# Nanobody mutations against a glutaredoxin domain-containing protein

The target is a glutaredoxin domain-containing protein from Planctomycetota.

Target sequence: MNPTGELLVFTQETCPKCDEAKKKLKAAGMEYKEIRVDTIEGRAEFALHISSINTTPAFYYNGAEYRKVEDVLKQRGK

Starting nanobody, numbered sequentially along the chain: EVQLVESGGGLVQTGGSLRLSCTASGSISSLNYNGWYRQVPGTQYELVAGIDEGGKLLYEDSVKGRFTISRDNAKNTLYLQMNSLKPEDTGMYYCAGFNLSTLRPSWGQGTQVTVSS

Computed backbone of the complex, before any changes:
């Protein structure tokens, strides 16, 4: 985990919802690290951080997992 | 759907070896990824080793050269050969599996490894 509260975004190669989420993050100016679950490194990271979400995109931020990008944006603060 | 059960843990002296096994209730070859993770109670889980459906391997730096992950599809079993064990390898070891089609990670209940100095 990045010690400065790095946002992890778990994605797949063919994933329209992942594309939409990335556009929303970019528009909000929120930096993130994309982790492709179709790589062995991404699969290992997904298993380590995501326990209850079984879809992509999935988000890990400040020790918590999220299903929706909007919920992550709320955590960034005001 | 796939259940994983670990075995082979125990108490061993520094420099010793153990072989962990993880047996799947379904076909282990249907999983796109299998991995070994470990945890000292009260700490975060950490990756030890991973293997994907094509046989590509991934190792945590601290275990490279000492640990070997392998998979026997005929026996539905994932292995972790641990050599040159150190006290810092002590922890609960978990087998995990992952299928990209369902994105449903499976975890075993763990097997304890204790390395005495």
């Amino acid at each position: 985990m990045n010690p400065t509260g790095e946002l992890l975004v778990f994605t797949q190669e063919t994933c329209p919802k992942c594309d939409e989420a990335k556009k929303k993050l970019k528009a909000a100016g929120m930096e993130y690290k994309e982790i492709r679950v179709d790589t062995i490194e991404g699969r290992a990271e997904f298993a380590l951080h995501i326990s209850s979400i079984n879809t992509t995109p999935a988000f890990y931020y400040n020790g918590a997992e999220y299903r929706k990008v909007e919920d992550v944006l709320k955590q960034r603060g005001k | 759907e796939v259940q994983l059960v670990e075995s082979g843990g125990g108490l061993v002296q520094t420099g010793g070896s153990l072989r962990l096994s993880c047996t799947a209730s379904g076909s282990i070859s249907s999983l796109n990824y299998n991995g070994w993770y470990r945890q000292v109670p009260g700490t975060q889980y950490e990756l030890v080793a991973g293997i994907d459906e094509g046989g590509k391997l991934l190792y945590e730096d601290s275990v490279k050269g000492r640990f070997t992950i392998s998979r026997d599809n005929a026996k539905n079993t994932l292995y972790l050969q641990m050599n040159s064990l150190k006290p810092e390898d002590t922890g609960m070891y978990y087998c995990a599996g992952f299928n990209l089609s369902t994105l449903r990670p499976s975890w075993g209940q763990g097997t304890q490894v204790t390395v005495s100095s």

All structures and changes in binding described here are computed, not measured.

## The binder's loops across the interface

Problem: What happens when the binder changes glutamate 53 to tyrosine, lysine 56 to valine, leucine 100 to threonine and leucine 103 to threonine? On the target, Glu53 forms a salt bridge with Arg43, Lys56 touches Ile40, Leu100 meets Val37, Asp38 and Arg43, and Leu103 covers Asn54 through Thr56.

Solution: Predicted binding is far weaker than at the start, with no reliable pose. Losing a charge pair and two leucines probably costs too much, though no mutation is isolated.

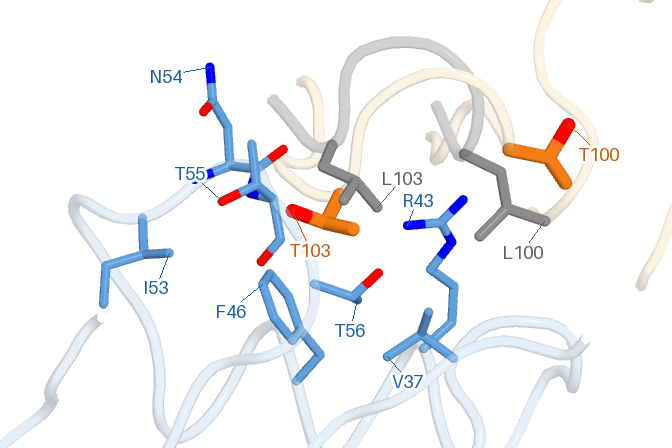
Leucines 100 and 103 to threonine near target Arg43 and Asn54, with old side chains gray, new ones orange and target residues blue. In every panel, a dashed line is a polar contact in that particular model; the discussion ignores those that don't recur across predictions.

Problem: How does the binder fare with tyrosine 33 to phenylalanine, glutamate 53 to aspartate, leucine 58 to isoleucine and phenylalanine 98 to leucine? Tyr33 contacts target Ile40, Arg43 and Ala44, and Leu58 contacts Ile40 and Glu41. Glu53 and Phe98 both engage target Arg43.

Solution: This candidate is more likely to bind, by the model, and all four mutations are kept. Their contacts survive and Leu98 adds target Phe46, while binder Pro105 replaces Trp107 in packing against target Ala47. Similar chemistry in new shapes may fit better, but the credit belongs to the group.

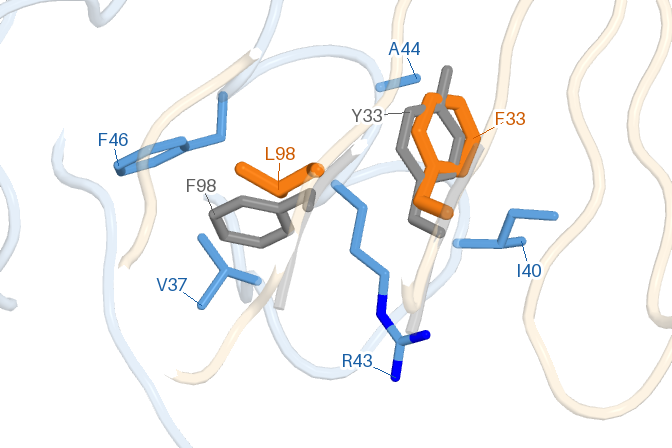
Tyrosine 33 to phenylalanine and phenylalanine 98 to leucine, near target Ile40, Arg43 and Phe46.

## Near the target's Ile40 and Asn54

Problem: What does glycine 50 to methionine do? This CDR2 glycine only grazes target Ile40.

Solution: Predicted binding is much weaker than for the best design so far, and no convincing complex forms. Glycine has no side chain, and there may be no room for one.

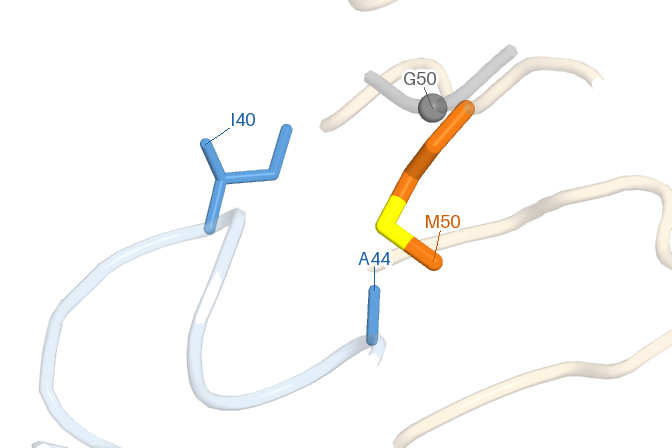
Glycine 50 to methionine, near target Ile40 and Ala44.

Problem: What about leucine 103 to histidine in CDR3? The leucine now rests against target Phe46, Asn54 and Thr55.

Solution: By the model, the candidate is far less likely to bind, and its placement is uncertain. A polar ring is probably a poor substitute for leucine beside the target's hydrophobic Phe46.

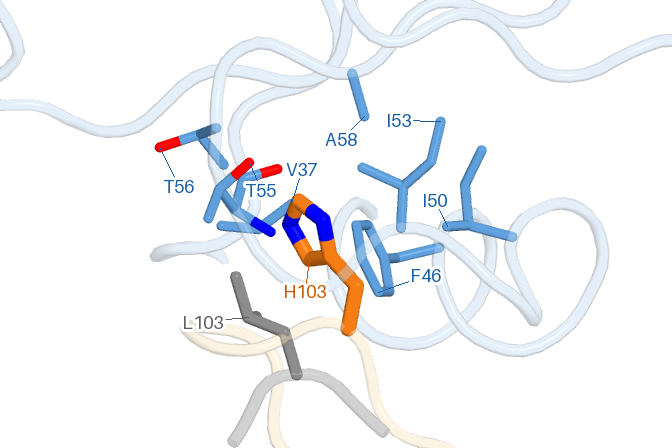
Leucine 103 to histidine, laid onto the earlier design's pose near target Phe46, Thr55 and Thr56.

Problem: How do phenylalanine 33 to tryptophan, glycine 50 to serine, leucine 103 to phenylalanine and arginine 104 to tyrosine fare together? On the target, Phe33 covers Ile40, Arg43 and Ala44, and Leu103 covers Phe46, Asn54 and Thr55. Gly50 skims Ile40, and Arg104 skims Asn54.

Solution: Predicted binding is far weaker, with no dependable pose. Crowding is plausible, since three contacting positions grow.

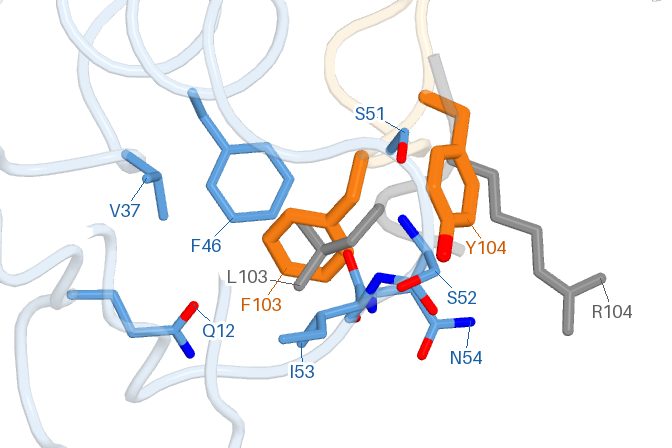
Leucine 103 to phenylalanine and arginine 104 to tyrosine, near target Phe46 and Asn54.

## Around the target's Ile40 and Arg43

Problem: What follows from phenylalanine 33 to tyrosine, leucine 57 to isoleucine, leucine 98 to phenylalanine and serine 101 to alanine? Phe33 lies on target Ile40, Arg43 and Ala44, and Leu98 on Arg43 and Phe46. Leu57 brushes target Ile40, while Ser101 has no lasting contact.

Solution: The candidate is less likely to bind, by the model. The mutated positions keep their partners, and binder Leu100 and Trp107 gain packing. However, binder Asp53 loses its salt bridge to target Arg43, which may outweigh those gains.

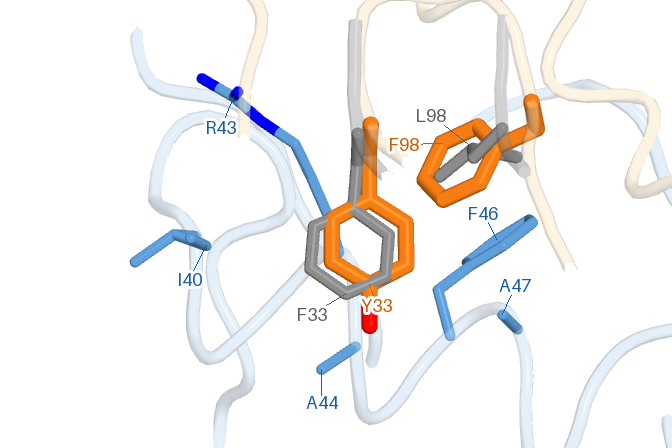
Phenylalanine 33 to tyrosine and leucine 98 to phenylalanine, near target Ile40, Arg43 and Phe46.

Problem: What does leucine 57 to threonine do? This CDR2 leucine makes only glancing contact with target Ile40.

Solution: Predicted binding is stronger, and this becomes the best design so far. Thr57 touches Ile40 just as lightly, so the contacts do not explain the gain.

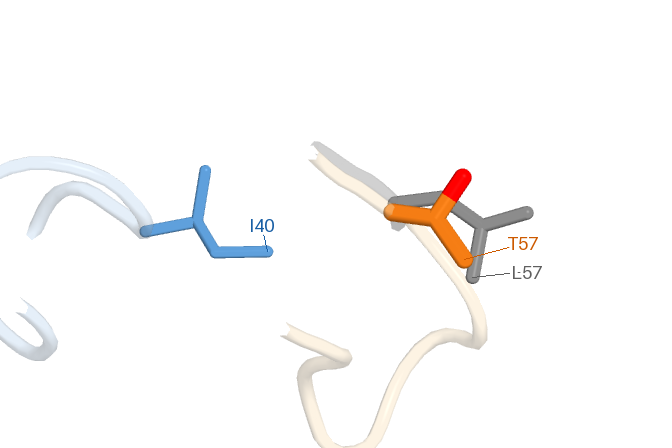
Leucine 57 to threonine, near target Ile40.

Problem: How does asparagine 32 to isoleucine fare? This CDR1 residue hydrogen-bonds through its backbone to target Arg43.

Solution: Predicted binding is weaker. Ile32 keeps the bond and adds packing on Arg43, but binder Leu100 loses that arginine and binder Leu103 loses target Thr55. The new contact may come at the expense of CDR3's fit.

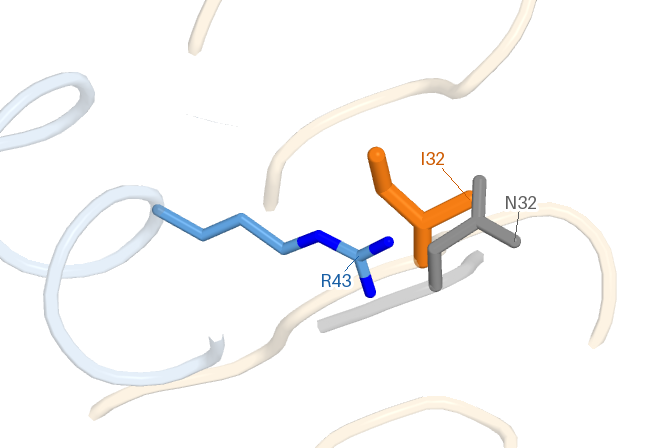
Asparagine 32 to isoleucine, near target Arg43.

Problem: What happens with glycine 50 to tyrosine? The glycine scarcely touches target Ile40.

Solution: The model finds this candidate much less likely to bind and cannot place it reliably. As with methionine, a light contact apparently does not mean spare room.

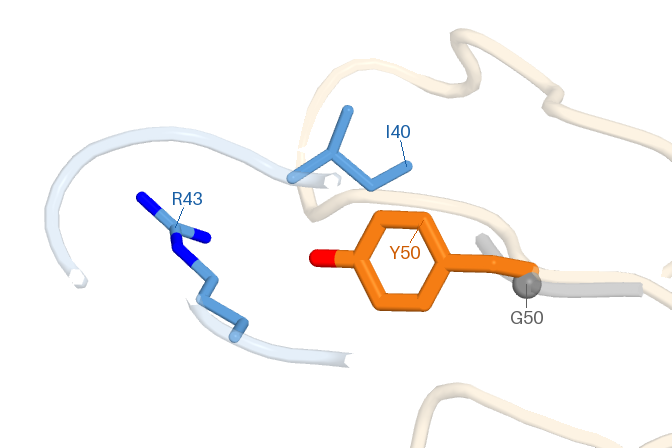
Glycine 50 to tyrosine, laid onto the earlier design's pose near target Ile40 and Arg43.

## Along the target's helix, from Ile40 to Ala47

Problem: What does proline 105 to valine do in CDR3? The proline sits against target Phe46 and Ala47.

Solution: Predicted binding is stronger, so the valine joins the best design so far. Its partners are unchanged. It may fit this hydrophobic patch more closely or free the backbone from proline's constraint.

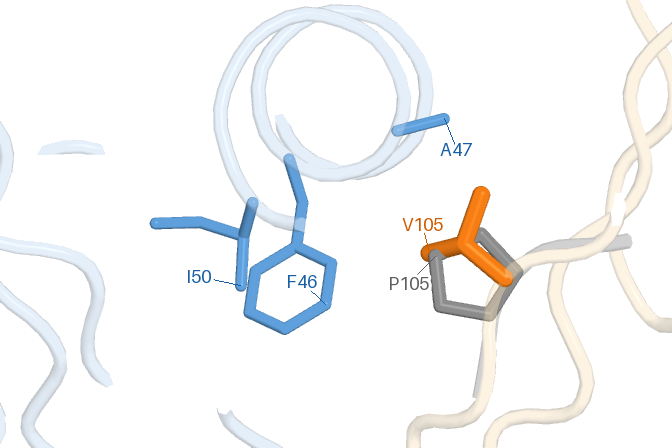
Proline 105 to valine, near target Phe46, Ala47 and Ile50.

Problem: How do lysine 56 to tyrosine, threonine 57 to lysine, leucine 98 to lysine and threonine 102 to serine fare? On the target, Lys56 contacts Ile40, Thr57 grazes it, Leu98 meets Arg43 and Phe46, and Thr102 grazes Asn54.

Solution: The candidate is far less likely to bind, by the model, and has no trustworthy pose. A positive charge beside target Arg43 is one suspect among the four changes.

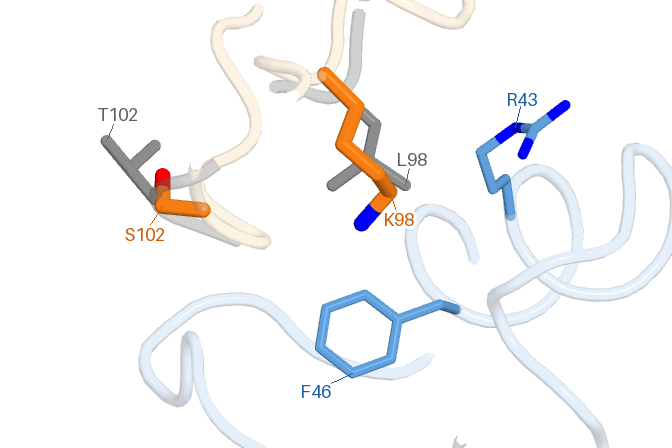
Leucine 98 to lysine and threonine 102 to serine, with target Arg43 and Phe46.

Problem: What comes of aspartate 52 to glutamate? This CDR2 aspartate lies against target Ile40.

Solution: Predicted binding is about the same, and the mutation is not kept. Glu52 retains Ile40 and forms a salt bridge with target Arg43, but binder Asn32 and Asp53 lose their bonds to that arginine. The exchange seems to cancel out.

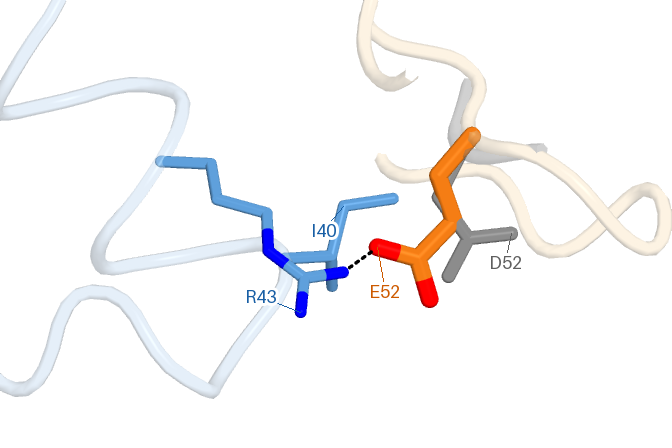
Aspartate 52 to glutamate, near target Ile40 and Arg43.

Problem: What about phenylalanine 33 to leucine, leucine 98 to valine, threonine 102 to isoleucine and arginine 104 to proline? On the target, Phe33 covers Ile40, Arg43 and Ala44, Leu98 covers Arg43 and Phe46, and the other two brush Asn54.

Solution: Predicted binding is much weaker, and no clear pose emerges. Smaller side chains may leave gaps around target Arg43, or the proline may distort CDR3.

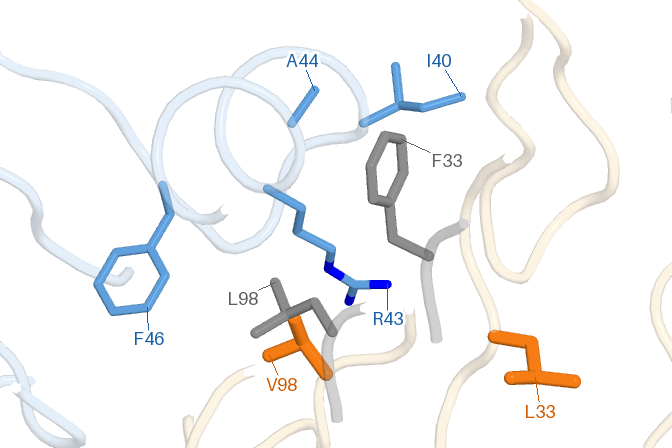
Phenylalanine 33 to leucine and leucine 98 to valine, near target Ile40, Arg43 and Phe46.

Problem: What does phenylalanine 33 to tyrosine do alone? The ring rests on target Ile40, Arg43 and Ala44.

Solution: The candidate is about as likely to bind, by the model, and Phe33 stays. Tyrosine touches the same three residues, suggesting that the hydroxyl matters little.

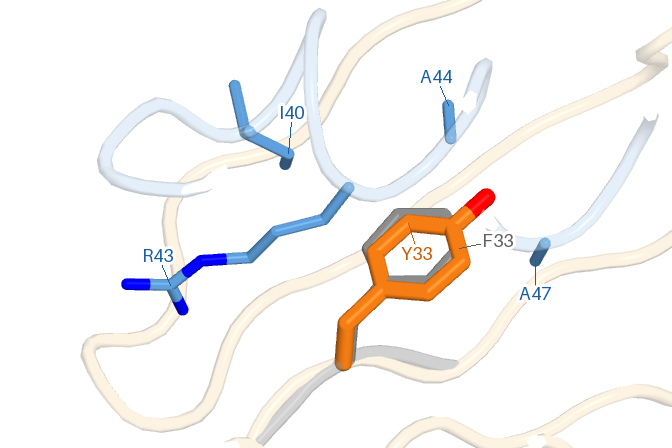
Phenylalanine 33 to tyrosine, near target Ile40, Arg43 and Ala44.

Problem: How does leucine 98 to histidine fare? The leucine contacts target Arg43 and Phe46.

Solution: Predicted binding is far weaker. His98 keeps both partners and hydrogen-bonds to the backbone of Arg43. Yet binder Asp53 and Leu100 lose that arginine, and binder Trp107 trades its hydrogen bond to target Ala47's backbone for packing. One new bond apparently cannot repay these losses.

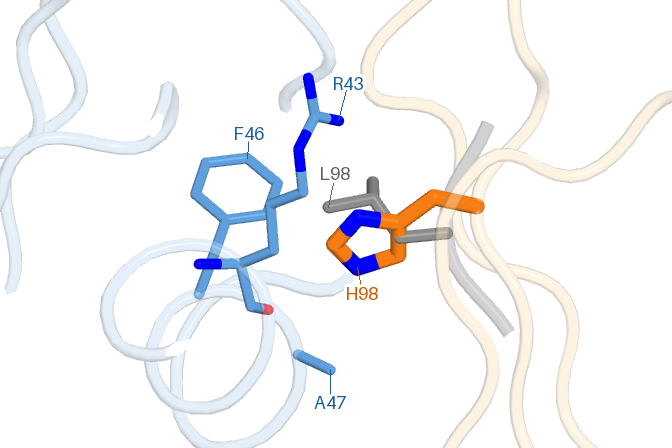
Leucine 98 to histidine, near target Arg43, Phe46 and Ala47.

Problem: What follows from leucine 98 to isoleucine, leucine 103 to phenylalanine, arginine 104 to glutamine and valine 105 to threonine? Leu98, Leu103 and Val105 share target Phe46 and also meet, respectively, Arg43, Asn54 with Thr55, and Ala47. Arg104 skims target Asn54.

Solution: By the model, this candidate is less likely to bind. Ile98 adds target Ala47 and Phe103 adds Thr56, but Gln104 has no steady contact and Thr105 loses Phe46. Poorer hydrophobic cover at binder position 105 may contribute.

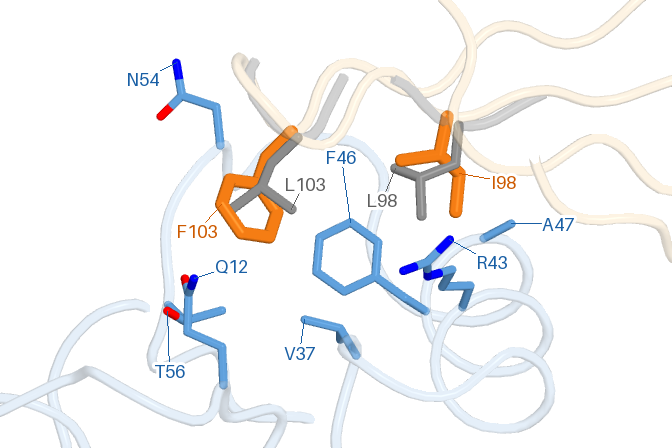
Leucine 103 to phenylalanine and leucine 98 to isoleucine, near target Phe46, Ala47 and Thr56.

Problem: What does threonine 57 to leucine, a reversion, do now? The threonine only brushes target Ile40.

Solution: Predicted binding is essentially unchanged, and Thr57 stays. Leucine makes the same faint contact, so threonine's earlier advantage looks uncertain or dependent on context.

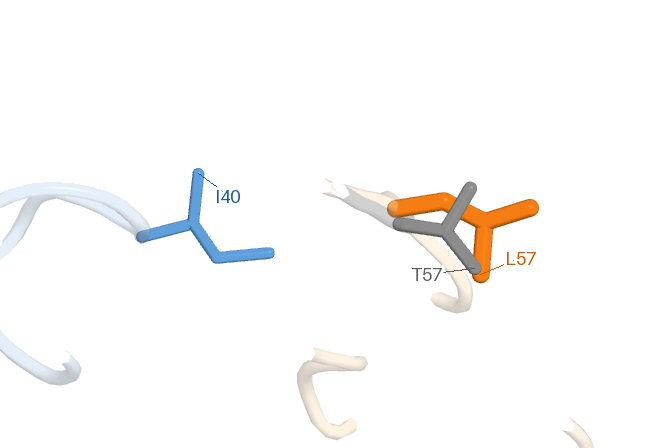
Threonine 57 to leucine, near target Ile40.

Problem: How do glycine 54 to asparagine, lysine 56 to tyrosine, threonine 57 to leucine and leucine 98 to phenylalanine fare? Gly54 has no steady partner. On the target, Lys56 contacts Ile40, Thr57 grazes it, and Leu98 meets Arg43 and Phe46.

Solution: Predicted binding is weaker. Tyr56 hardly reaches Ile40, and although Phe98 keeps its partners, binder Leu100 shifts from target Arg43 to Val37 and binder Leu103 loses Phe46. The larger ring may displace its CDR3 neighbors, but it is not tested alone.

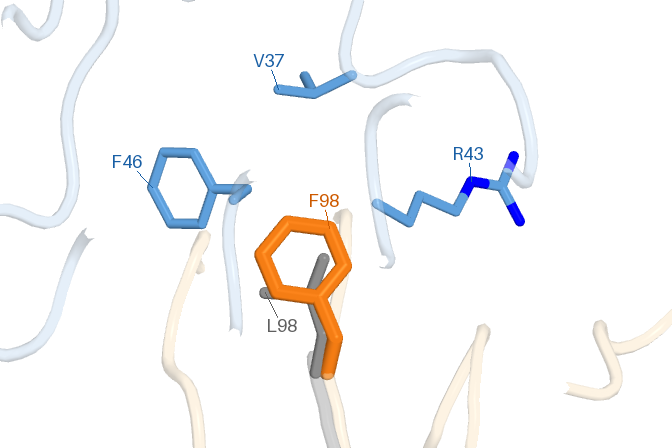
Leucine 98 to phenylalanine, near target Val37, Arg43 and Phe46.

## What this target wants

The best design overall carries Phe33, Asp53, Thr57, Ile58, Leu98 and Val105. Its predicted binding is far stronger than the start's, with a confidently modelled interface.

Final sequence: EVQLVESGGGLVQTGGSLRLSCTASGSISSLNFNGWYRQVPGTQYELVAGIDDGGKTIYEDSVKGRFTISRDNAKNTLYLQMNSLKPEDTGMYYCAGLNLSTLRVSWGQGTQVTVSS

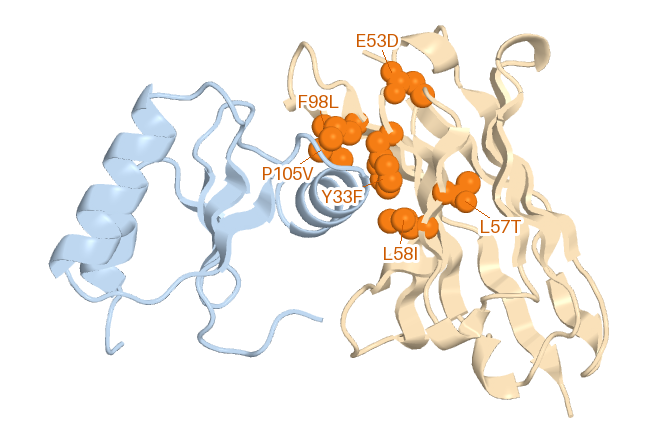
The whole final complex, with the target pale blue, the binder pale orange and side chains that differ from the start as orange spheres.

The predictions favor surrounding target Arg43 with a nearby acid, as at binder Asp53, a backbone hydrogen bond from Asn32, and packing from Leu98, Leu100 and either phenylalanine or tyrosine at 33. Binder Asp52, Lys56 and Ile58 cover target Ile40.

At target Phe46, the predictions favor aliphatic side chains: binder Leu98, Leu103 and Val105. Framework residues Tyr37 and Trp107 hydrogen-bond to the target's backbone at Ala44 and Ala47.

In the binder, the predictions argue against bulk in place of Gly50, histidine at 98 or 103, isoleucine at 32, and new contacts that displace existing ones around target Arg43.